Fitting a nanobody to a helical face of an AAA family ATPase

The site on this AAA family ATPase from Staphylococcaceae posed a mixed chemical problem. It offered a largely helical patch of leucines and isoleucines, bordered by charged side chains and exposed backbone. A binder had to cover the greasy part while leaving the polar groups with partners or access to water.

Target sequence: MLQTLSIKQFAIIEELEVQLSDGLTVLSGETGSGKSIIIDAIGQLIGMRASSDFVRHGEKKAVIEGIFDIDESKDAIHILKNMDIDVDEDFLLVKREIFSSGKSLCKINNQTVTLQDLRKVMQELLDIHG

Starting nanobody (VHH, 117 residues): EVQLVESGGGLVQTGGSLRLSCTASGSPVFKYLGGWYRQVPGTQYELVAGILPGGLILYEDSVKGRFTISRDNAKNTLYLQMNSLKPEDTGMYYCAGYNRSTGELSWGQGTQVTVSS

Co-folded model of the target and the binder:
């Protein structure tokens, strides 16, 4: 489950950090355009394709980070171990860096992974908690 | 290939209700990320309601308390229950879901909602 979301220099968002609760949550105060951007940012953490258009105008990169509770997901832990990713905590730190050049980086627990690896891990994590 | 088909739109009077449905063929696309968007003539697209990973639900402020998003994963269907409709809710409503195979959102063609005075 996604516990914390951090967004920097993504579309119109300069900086946003929120703590998310379990179950139904309503984020008030944001415009429809702002809420759409938050959905796009969360999409990046689950493996959506990046675009240089996501980078805030005038900036060199956007950074999205999310802390996910693994909650004893054996399938997700198994996949992480097969990728030689350290699983010493009950949490998974997912990070996407999107560059104005059009490149992006995916990291899990500070280790660089491919986009396909990110999708695989997030599929297993979300299949259990979905 | 994933195709999304919206239904349930139509003409309704102010104060009325409509239930939009969006059924996806192929892969399950609403399990991870799904949403309803609308475009009122002369405006940009806006998110109406979204379901995010972990069950987080977002609503546009103008529909909060009147609209309810839900999904049925067994039917690969996303719903929008619209109550207490107002003329400003008039527009084309689109559903979207996350297609893991392409890494992109898949979109429906839209269903028209018209709320008369």
């Amino acid at each position: 489950m996604l516990q914390t979301l951090s967004i920097k220099q993504f579309a119109i968002i300069e900086e946003l950090e929120v703590q998310l609760s379990d179950g139904l949550t309503v984020l008030s105060g944001e415009t429809g355009s702002g809420k759409s951007i938050i959905i796009d940012a969360i999409g990046q953490l689950i493996g959506m394709r990046a675009s240089s258009d996501f980078v805030r105008h005038g900036e060199k990169k956007a950074v999205i980070e999310g802390i996910f509770d693994i909650d004893e997901s054996k399938d997700a832990i198994h996949i992480l171990k097969n990728m030689d990713i350290d699983v010493d905590e009950d949490f998974l730190l997912v990070k996407r860096e999107i560059f104005s050049s059009g490149k992006s980086l995916c990291k899990i627990n500070n280790q660089t992974v491919t986009l396909q690896d990110l999708r695989k891990v997030m599929q297993e994590l979300l299949d259990i908690h979905g | 290939e994933v195709q999304l088909v919206e239904s349930g739109g139509g003409l309704v009077q102010t104060g009325g209700s409509l239930r939009l449905s969006c059924t996806a063929s192929g892969s399950p696309v609403f399990k991870y990320l799904g949403g309803w968007y609308r475009q009122v003539p002369g405006t940009q697209y806006e998110l109406v309601a979204g379901i995010l990973p972990g069950g987080l639900i977002l609503y546009e402020d103008s529909v909060k308390g009147r609209f309810t998003i839900s999904r049925d994963n067994a039917k690969n269907t996303l719903y929008l229950q619209m109550n207490s409709l107002k003329p400003e809710d008039t527009g084309m409503y689109y559903c979207a879901g996350y297609n893991r195979s392409t890494g992109e959102l898949s979109w429906g063609q839209g269903t028209q909602v018209t709320v008369s005075s």

Residues are numbered sequentially along each chain, with no antibody scheme. In the starting model, the nanobody's CDR1 and CDR2 loops lay over the target's Ile39, Ile42, Ile46 and Leu126. CDR1 also reached target Asp127, CDR3 ran past Met48 and Arg49, and the framework met Lys35.

All structures and outcomes here came from computation, with no laboratory measurement behind them. Each trial substituted binder residues in the baseline, meaning the best design up to that point, and was compared with it.

1. Tyr32 to Lys changed a CDR1 residue that lay against target Leu126 and hydrogen-bonded to Asp127. The predicted effect was much weaker binding, and the baseline stood. The model could no longer place the binder with confidence. Lysine might seem a natural partner for an aspartate, but its flexible chain was probably a poor replacement for a ring covering a leucine.

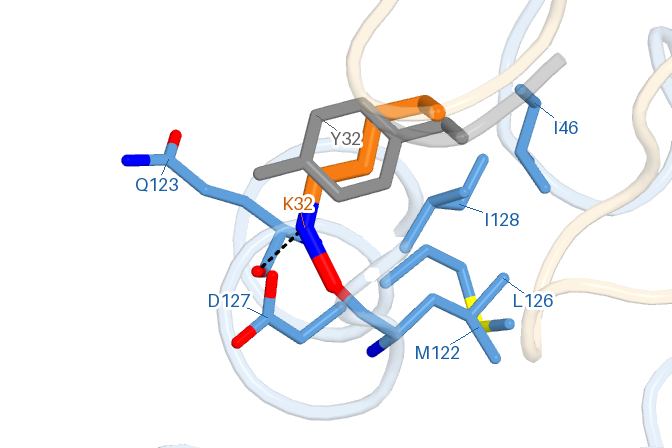
Tyr32 to Lys near target Leu126 and Asp127, with the old side chain gray, the new one orange and target residues blue. The close-ups each come from a single predicted structure, whose polar contacts are dashed; the text counts only contacts that most of the models share.

2. Glu104 to Pro altered a CDR3 residue that only grazed target Arg49. With proline, predicted engagement was severely impaired, and the substitution was dropped. No reliable binding geometry emerged. Losing so slight a contact hardly explained this; more plausibly, proline's constrained backbone distorted the loop beside binder Gly103, which shared a main-chain hydrogen bond with Arg49.

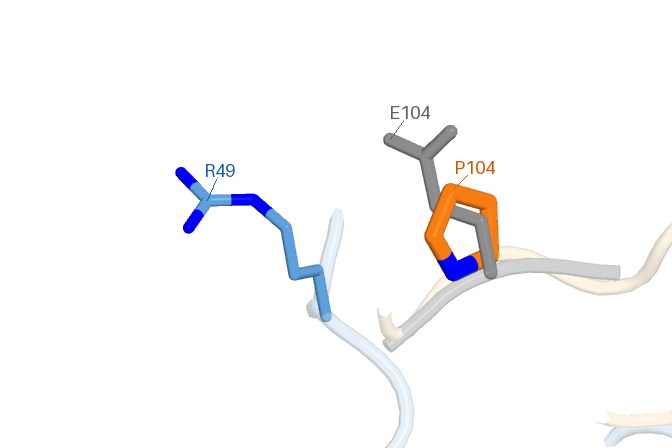
Glu104 to Pro, with target Arg49.

3. Leu33 to Ala shortened a CDR1 side chain resting on target Ile39 and Ile46. Per the model, binding moved downward, so leucine stayed. The variant's position on the target was uncertain, but a methyl group presumably could not span the two isoleucines and left a gap in the hydrophobic contact.

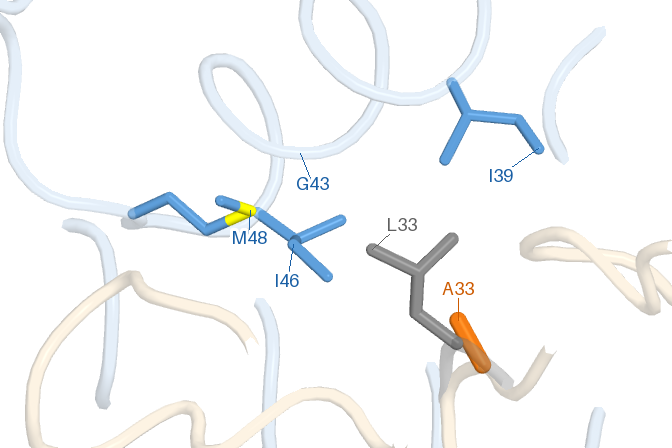
Leu33 to Ala, with the variant laid onto the earlier design's pose beside target Ile39, Ile46 and Met48.

4. Leu105 to Ile rearranged a CDR3 side chain that just brushed target Met48. Once this was applied, computed binding went down, and the baseline was retained. Again the complex could not be modelled with confidence. The marginal contact offered little explanation, although isoleucine branches closer to the backbone and may have disturbed the loop.

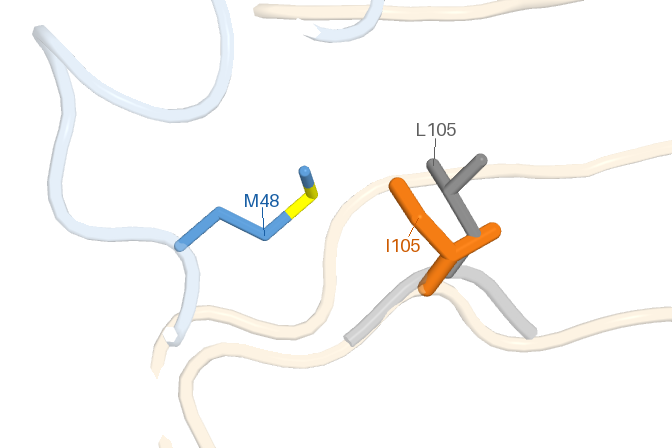
Leu105 to Ile, with target Met48.

5. Glu104 to Tyr returned to the CDR3 position at the fringe of target Arg49. Applied to this binder, it was predicted to be roughly neutral and was not adopted. The ring settled against Arg49, perhaps trading a charge attraction for packing of similar worth. Since the acid was dispensable, proline's effect in trial 2 looked more like a backbone problem.

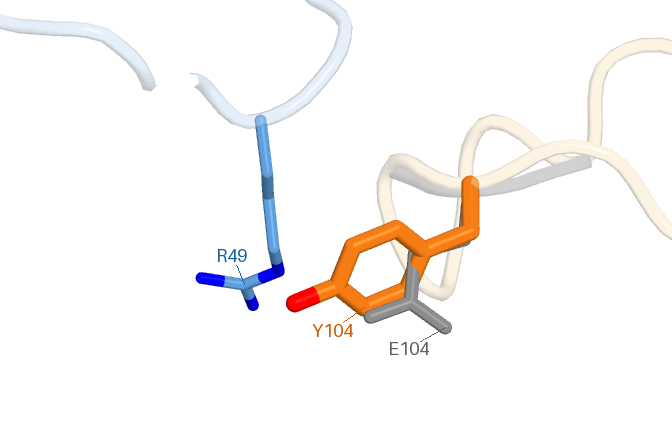
Glu104 to Tyr, with target Arg49.

6. Gly34 to Ala in CDR1 came together with Gly54 to Gln in CDR2. The first glycine had no consistent contact with the target, and the second skimmed its Met1. The predicted effect was stronger binding, and both entered the baseline. Ala34 still made no consistent contact, while Gln54 lay against target Met1 and Leu2 and hydrogen-bonded to the Leu2 backbone. That hold on the strand was an appealing explanation, but alanine might have steadied the binder internally, and neither change was tested alone.

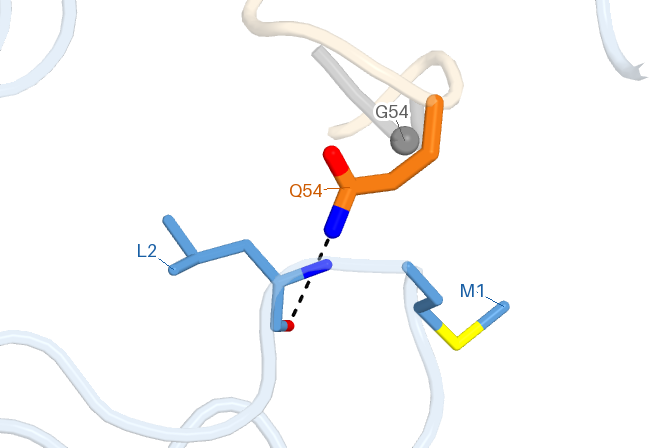
Gly54 to Gln, with target Met1 and Leu2.

7. Tyr98 to Trp enlarged a CDR3 ring that contacted target Ile46 and Met48 and hydrogen-bonded to the Gly47 backbone. Modelled engagement was impaired, so tyrosine remained. Tryptophan kept only Ile46, and new packing between binder Glu104 and target Arg49 did not compensate. The larger ring, lacking the hydroxyl, apparently fitted the end of this helix less well.

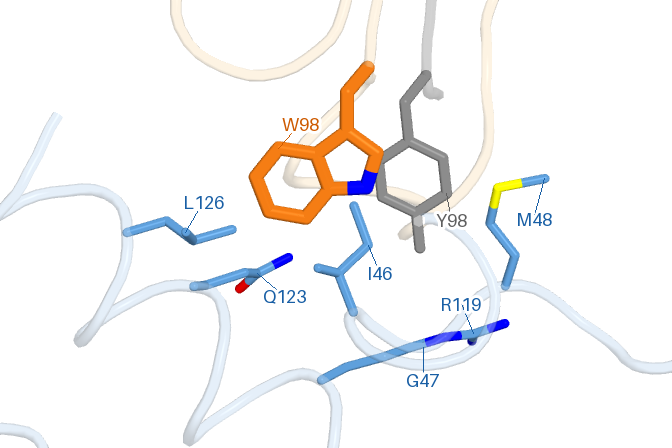
Tyr98 to Trp, with target Ile46, Gly47 and Met48.

8. Pro53 to Ile replaced a CDR2 residue touching target Ile42 and Leu126. Per the model, binding moved upward, and this became the baseline. Isoleucine kept both contacts and added target Leu2, although binder Leu58 lost touch with target Ile39. The branched side chain probably filled a hydrophobic recess that proline had only partly occupied.

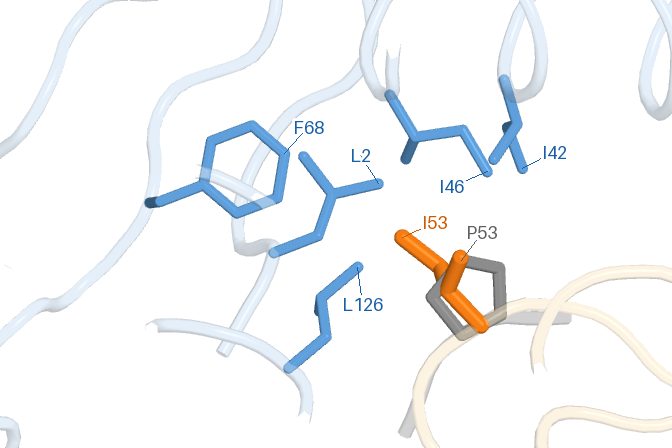
Pro53 to Ile, with target Leu2, Ile42 and Leu126.

9. Gly103 to Tyr added a side chain where CDR3 made its main-chain hydrogen bond with target Arg49. With it, predicted binding went up, and the substitution was carried forward. The bond survived, and the ring lay against target Arg119. Elsewhere, binder Leu47 gained a backbone hydrogen bond to target Ser36, and binder Leu58 and Leu105 met target Leu27 and Ile39, respectively, while binder Thr102 lost its bond to Arg49. Aromatic rings pack well against arginine, though the wider resettling may also have contributed.

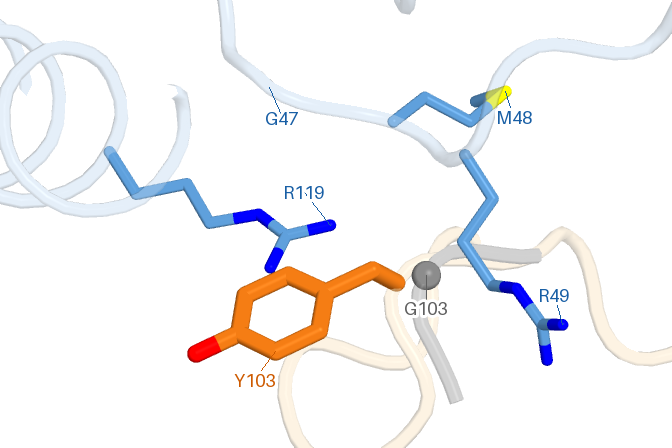
Gly103 to Tyr, with target Arg49 and Arg119.

10. Tyr59 to Asp changed a CDR2 residue whose backbone hydrogen-bonded to target Lys35. It was predicted to be about neutral for binding, and the baseline stood. Aspartate kept the bond, as suited an interaction that needed no particular side chain. The binder's framework residues 45 to 47 gained contacts around target Gly32 and Ser33, while the Leu47 bond to target Ser36 and the Leu105 contact with target Ile39 lapsed.

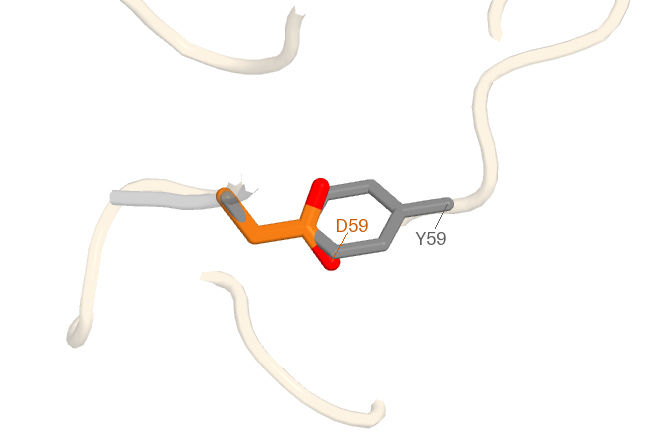
Tyr59 to Asp, with no target residue close enough to be drawn.

11. Lys31 to Arg in CDR1 was paired with Arg100 to Pro in CDR3. Both original residues formed salt bridges with target Asp127 in this baseline. Binding was expected to be neither stronger nor weaker, and the pair was set aside. Arg31 found no regular partner, while Pro100 lay against target His129 and Gly130. Binder Thr102 regained its bond to target Arg49, and binder Lys64 approached the like-charged target Lys35. Either the bridges contributed little, being near solvent, or the new contacts offset their loss.

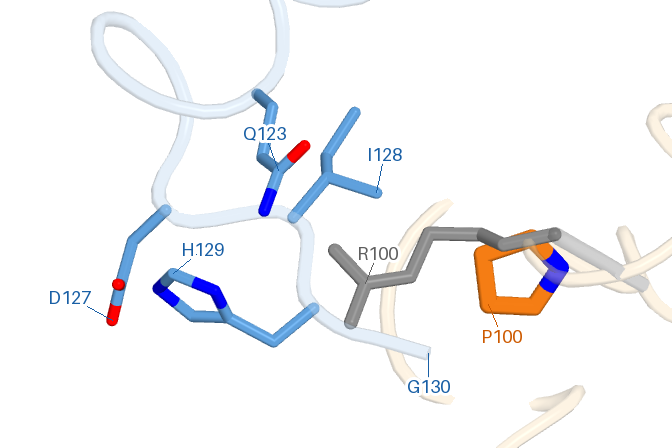
Arg100 to Pro, with target Asp127, His129 and Gly130.

12. Leu56 to Tyr put a ring where CDR2 rested on target Leu20. Engagement was expected to be preserved, and the baseline was unchanged. Tyrosine made the same contact, while binder Thr102 recovered its bond to target Arg49 and binder Leu105 left target Ile39. This position seemed to have room for either kind of nonpolar surface.

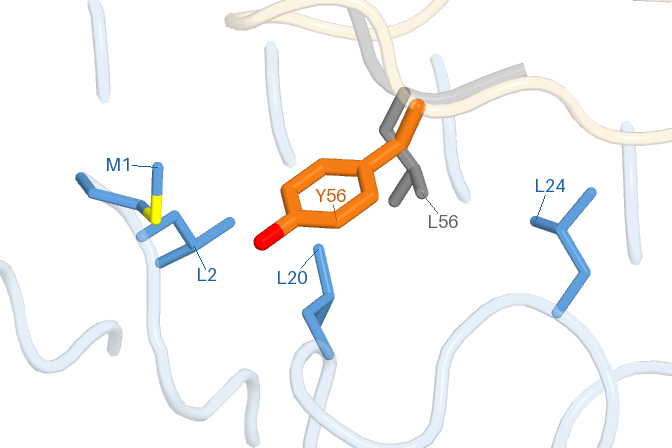
Leu56 to Tyr, with target Leu20 and Leu24.

13. Leu52 to Asp introduced a charge where CDR2 sat on target Ile39 and Ile42. Per the model, binding moved sharply downward, so leucine stayed. No trustworthy arrangement of the two proteins was found. A carboxylate against isoleucines would give up its water without gaining a polar partner, which probably accounted for the loss.

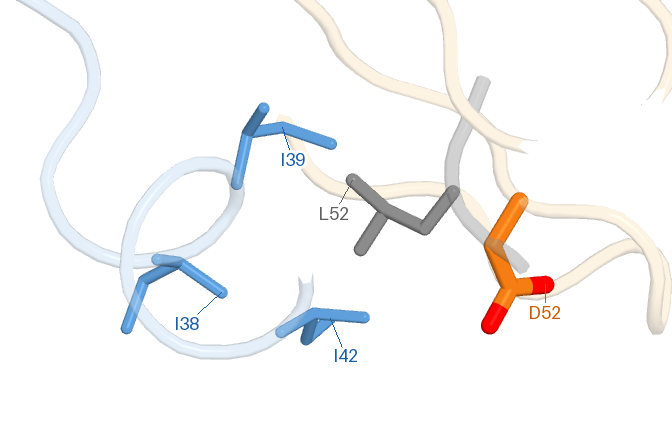
Leu52 to Asp, with target Ile38, Ile39 and Ile42.

14. Leu52 to Tyr placed an aromatic ring over the same target Ile39 and Ile42. Computed binding went down steeply, and the baseline held. Tyrosine kept both contacts and even added target Ile38, but binder Leu58 and Tyr59 lost their hold on target Lys35, and binder Leu47 lost its bond to target Ser36. The bulk probably pushed these neighbours away. Together with the aspartate result, this suggested a position sensitive to both polarity and size.

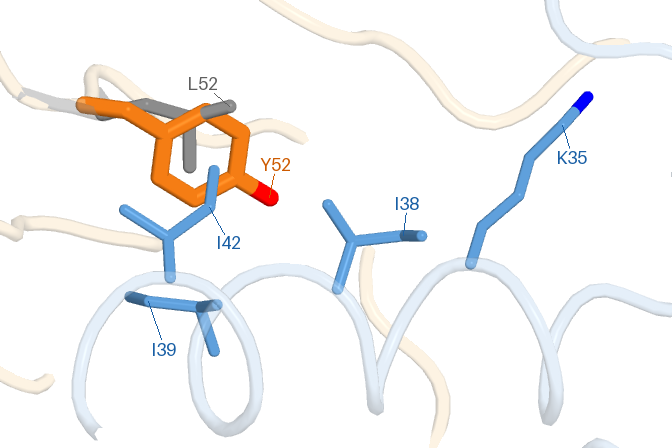
Leu52 to Tyr, with target Lys35, Ile38, Ile39 and Ile42.

15. Tyr32 to Trp enlarged the CDR1 ring that covered target Leu126 and hydrogen-bonded to Asp127. The prediction was essentially neutral, and tyrosine was retained. Tryptophan preserved both interactions and also reached target Ile46 and Gln123, but the binder lost the Lys31 salt bridge and the Leu47 bond to target Ser36. Set beside lysine in trial 1, it suggested that this position wanted an aromatic ring able to donate a hydrogen bond.

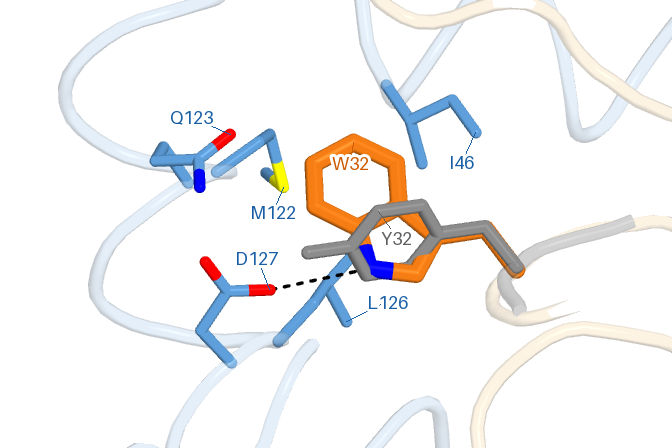
Tyr32 to Trp, with target Ile46, Gln123, Leu126 and Asp127.

16. Gly50 to Ser and Ile53 to Met were made together in CDR2. Gly50 was at the edge of contact with target Ile39, while Ile53 by now touched target Leu2, Ile42, Phe68 and Leu126. The predicted effect was weaker binding, and neither was kept. Serine remained marginal, and methionine exchanged Leu2 and Phe68 for Met1. Binder Tyr103 and Glu104 lost their respective backbone bond and packing with target Arg49, and binder Leu47 its bond to target Ser36. Methionine may have filled the recess poorly, but serine could not be excluded as a cause.

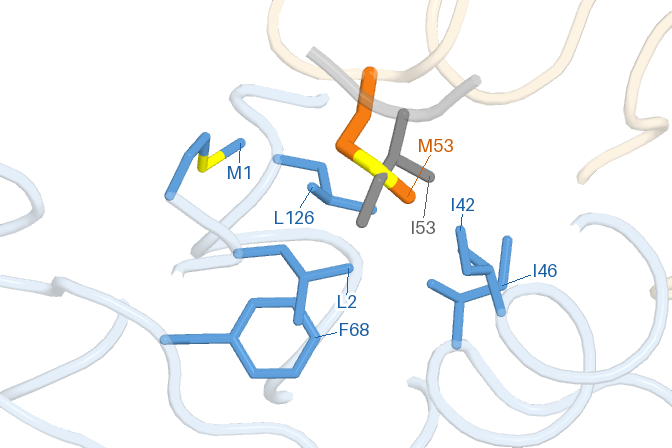
Ile53 to Met, with target Met1, Leu2, Ile42, Phe68 and Leu126.

17. Ala34 to Tyr greatly enlarged a CDR1 residue that now grazed target Ile39. Predicted engagement was impaired, and alanine stayed. The ring made no lasting target contact. Binder Leu47 lost its bond to target Ser36 and binder Leu105 left target Ile39, although binder Thr102 regained its bond to target Arg49. The effect was probably indirect, with the ring crowding the binder's own surface.

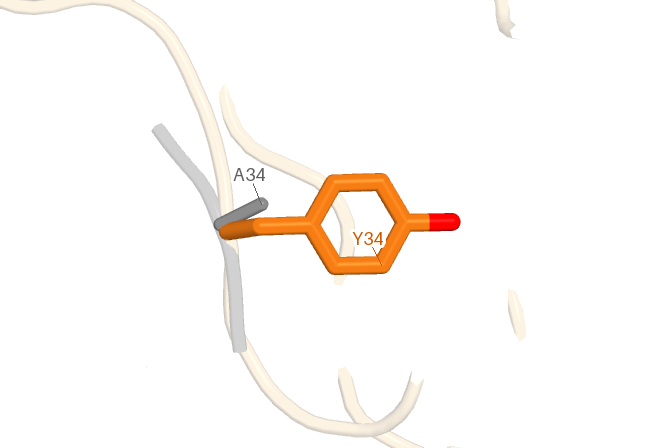
Ala34 to Tyr, with no target residue close enough to be drawn.

18. Thr102 to Gly removed a CDR3 side chain with only a glancing contact to target Arg49. Per the model, binding moved neither up nor down, and the baseline stood. Glycine made a backbone hydrogen bond to Arg49, while binder Glu104 lost its packing and salt bridge with that arginine. One way of holding it seemed to have replaced another.

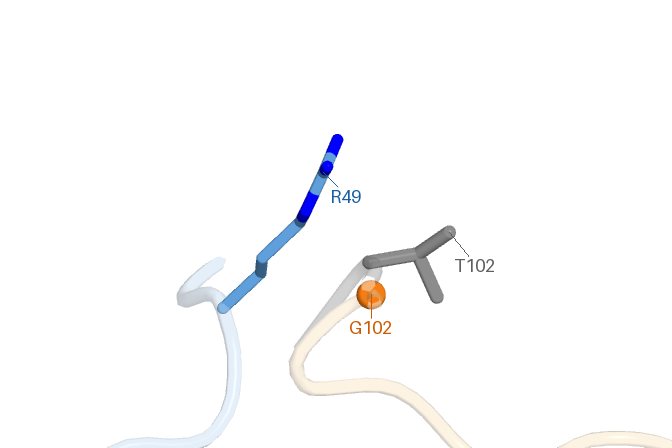
Thr102 to Gly, with target Arg49.

The best design overall was the one from trial 9, carrying Gly34 to Ala, Pro53 to Ile, Gly54 to Gln and Gly103 to Tyr. It was predicted to bind far better than the starting nanobody, though confidence in its modelled interface was only moderate.

Final sequence: EVQLVESGGGLVQTGGSLRLSCTASGSPVFKYLAGWYRQVPGTQYELVAGILIQGLILYEDSVKGRFTISRDNAKNTLYLQMNSLKPEDTGMYYCAGYNRSTYELSWGQGTQVTVSS

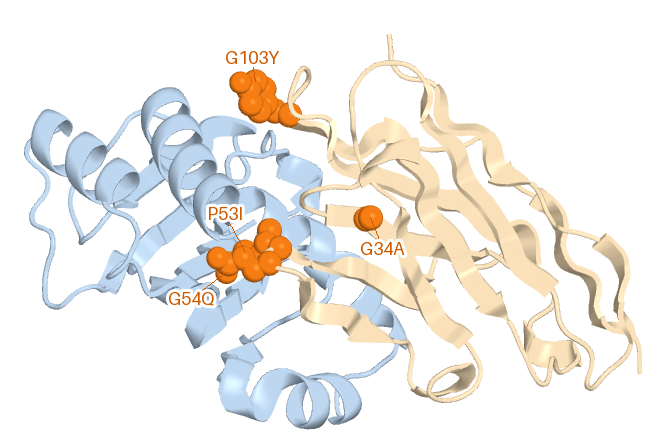
The whole final complex, with the target pale blue, the binder pale orange and the side chains that differ from the start as orange spheres.

For this target, the predictions favored well-fitted aliphatic side chains at the centre: leucine at binder positions 33 and 52 over target Ile39, Ile42 and Ile46, and isoleucine at binder 53 among target Leu2, Ile42, Phe68 and Leu126. Around that core they favored aromatics, with tyrosine or tryptophan at binder 32 against target Leu126 and Asp127, tyrosine at binder 98 over target Ile46 and Met48, and tyrosine at binder 103 against target Arg119, its backbone bonded to Arg49. Glutamine at binder 54, reaching the target's first strand, and alanine at 34 were favored as a pair.

Binder positions 56, 59, 102 and 104 each tolerated a different side chain, and the salt bridges to target Asp127 appeared replaceable. The predictions argued against charge at binder 32 or 52, shortening 33, larger rings at 34, 52 or 98, proline at 104 and isoleucine at 105. Added bulk was favored where it reached new target surface while leaving most neighbouring contacts in place.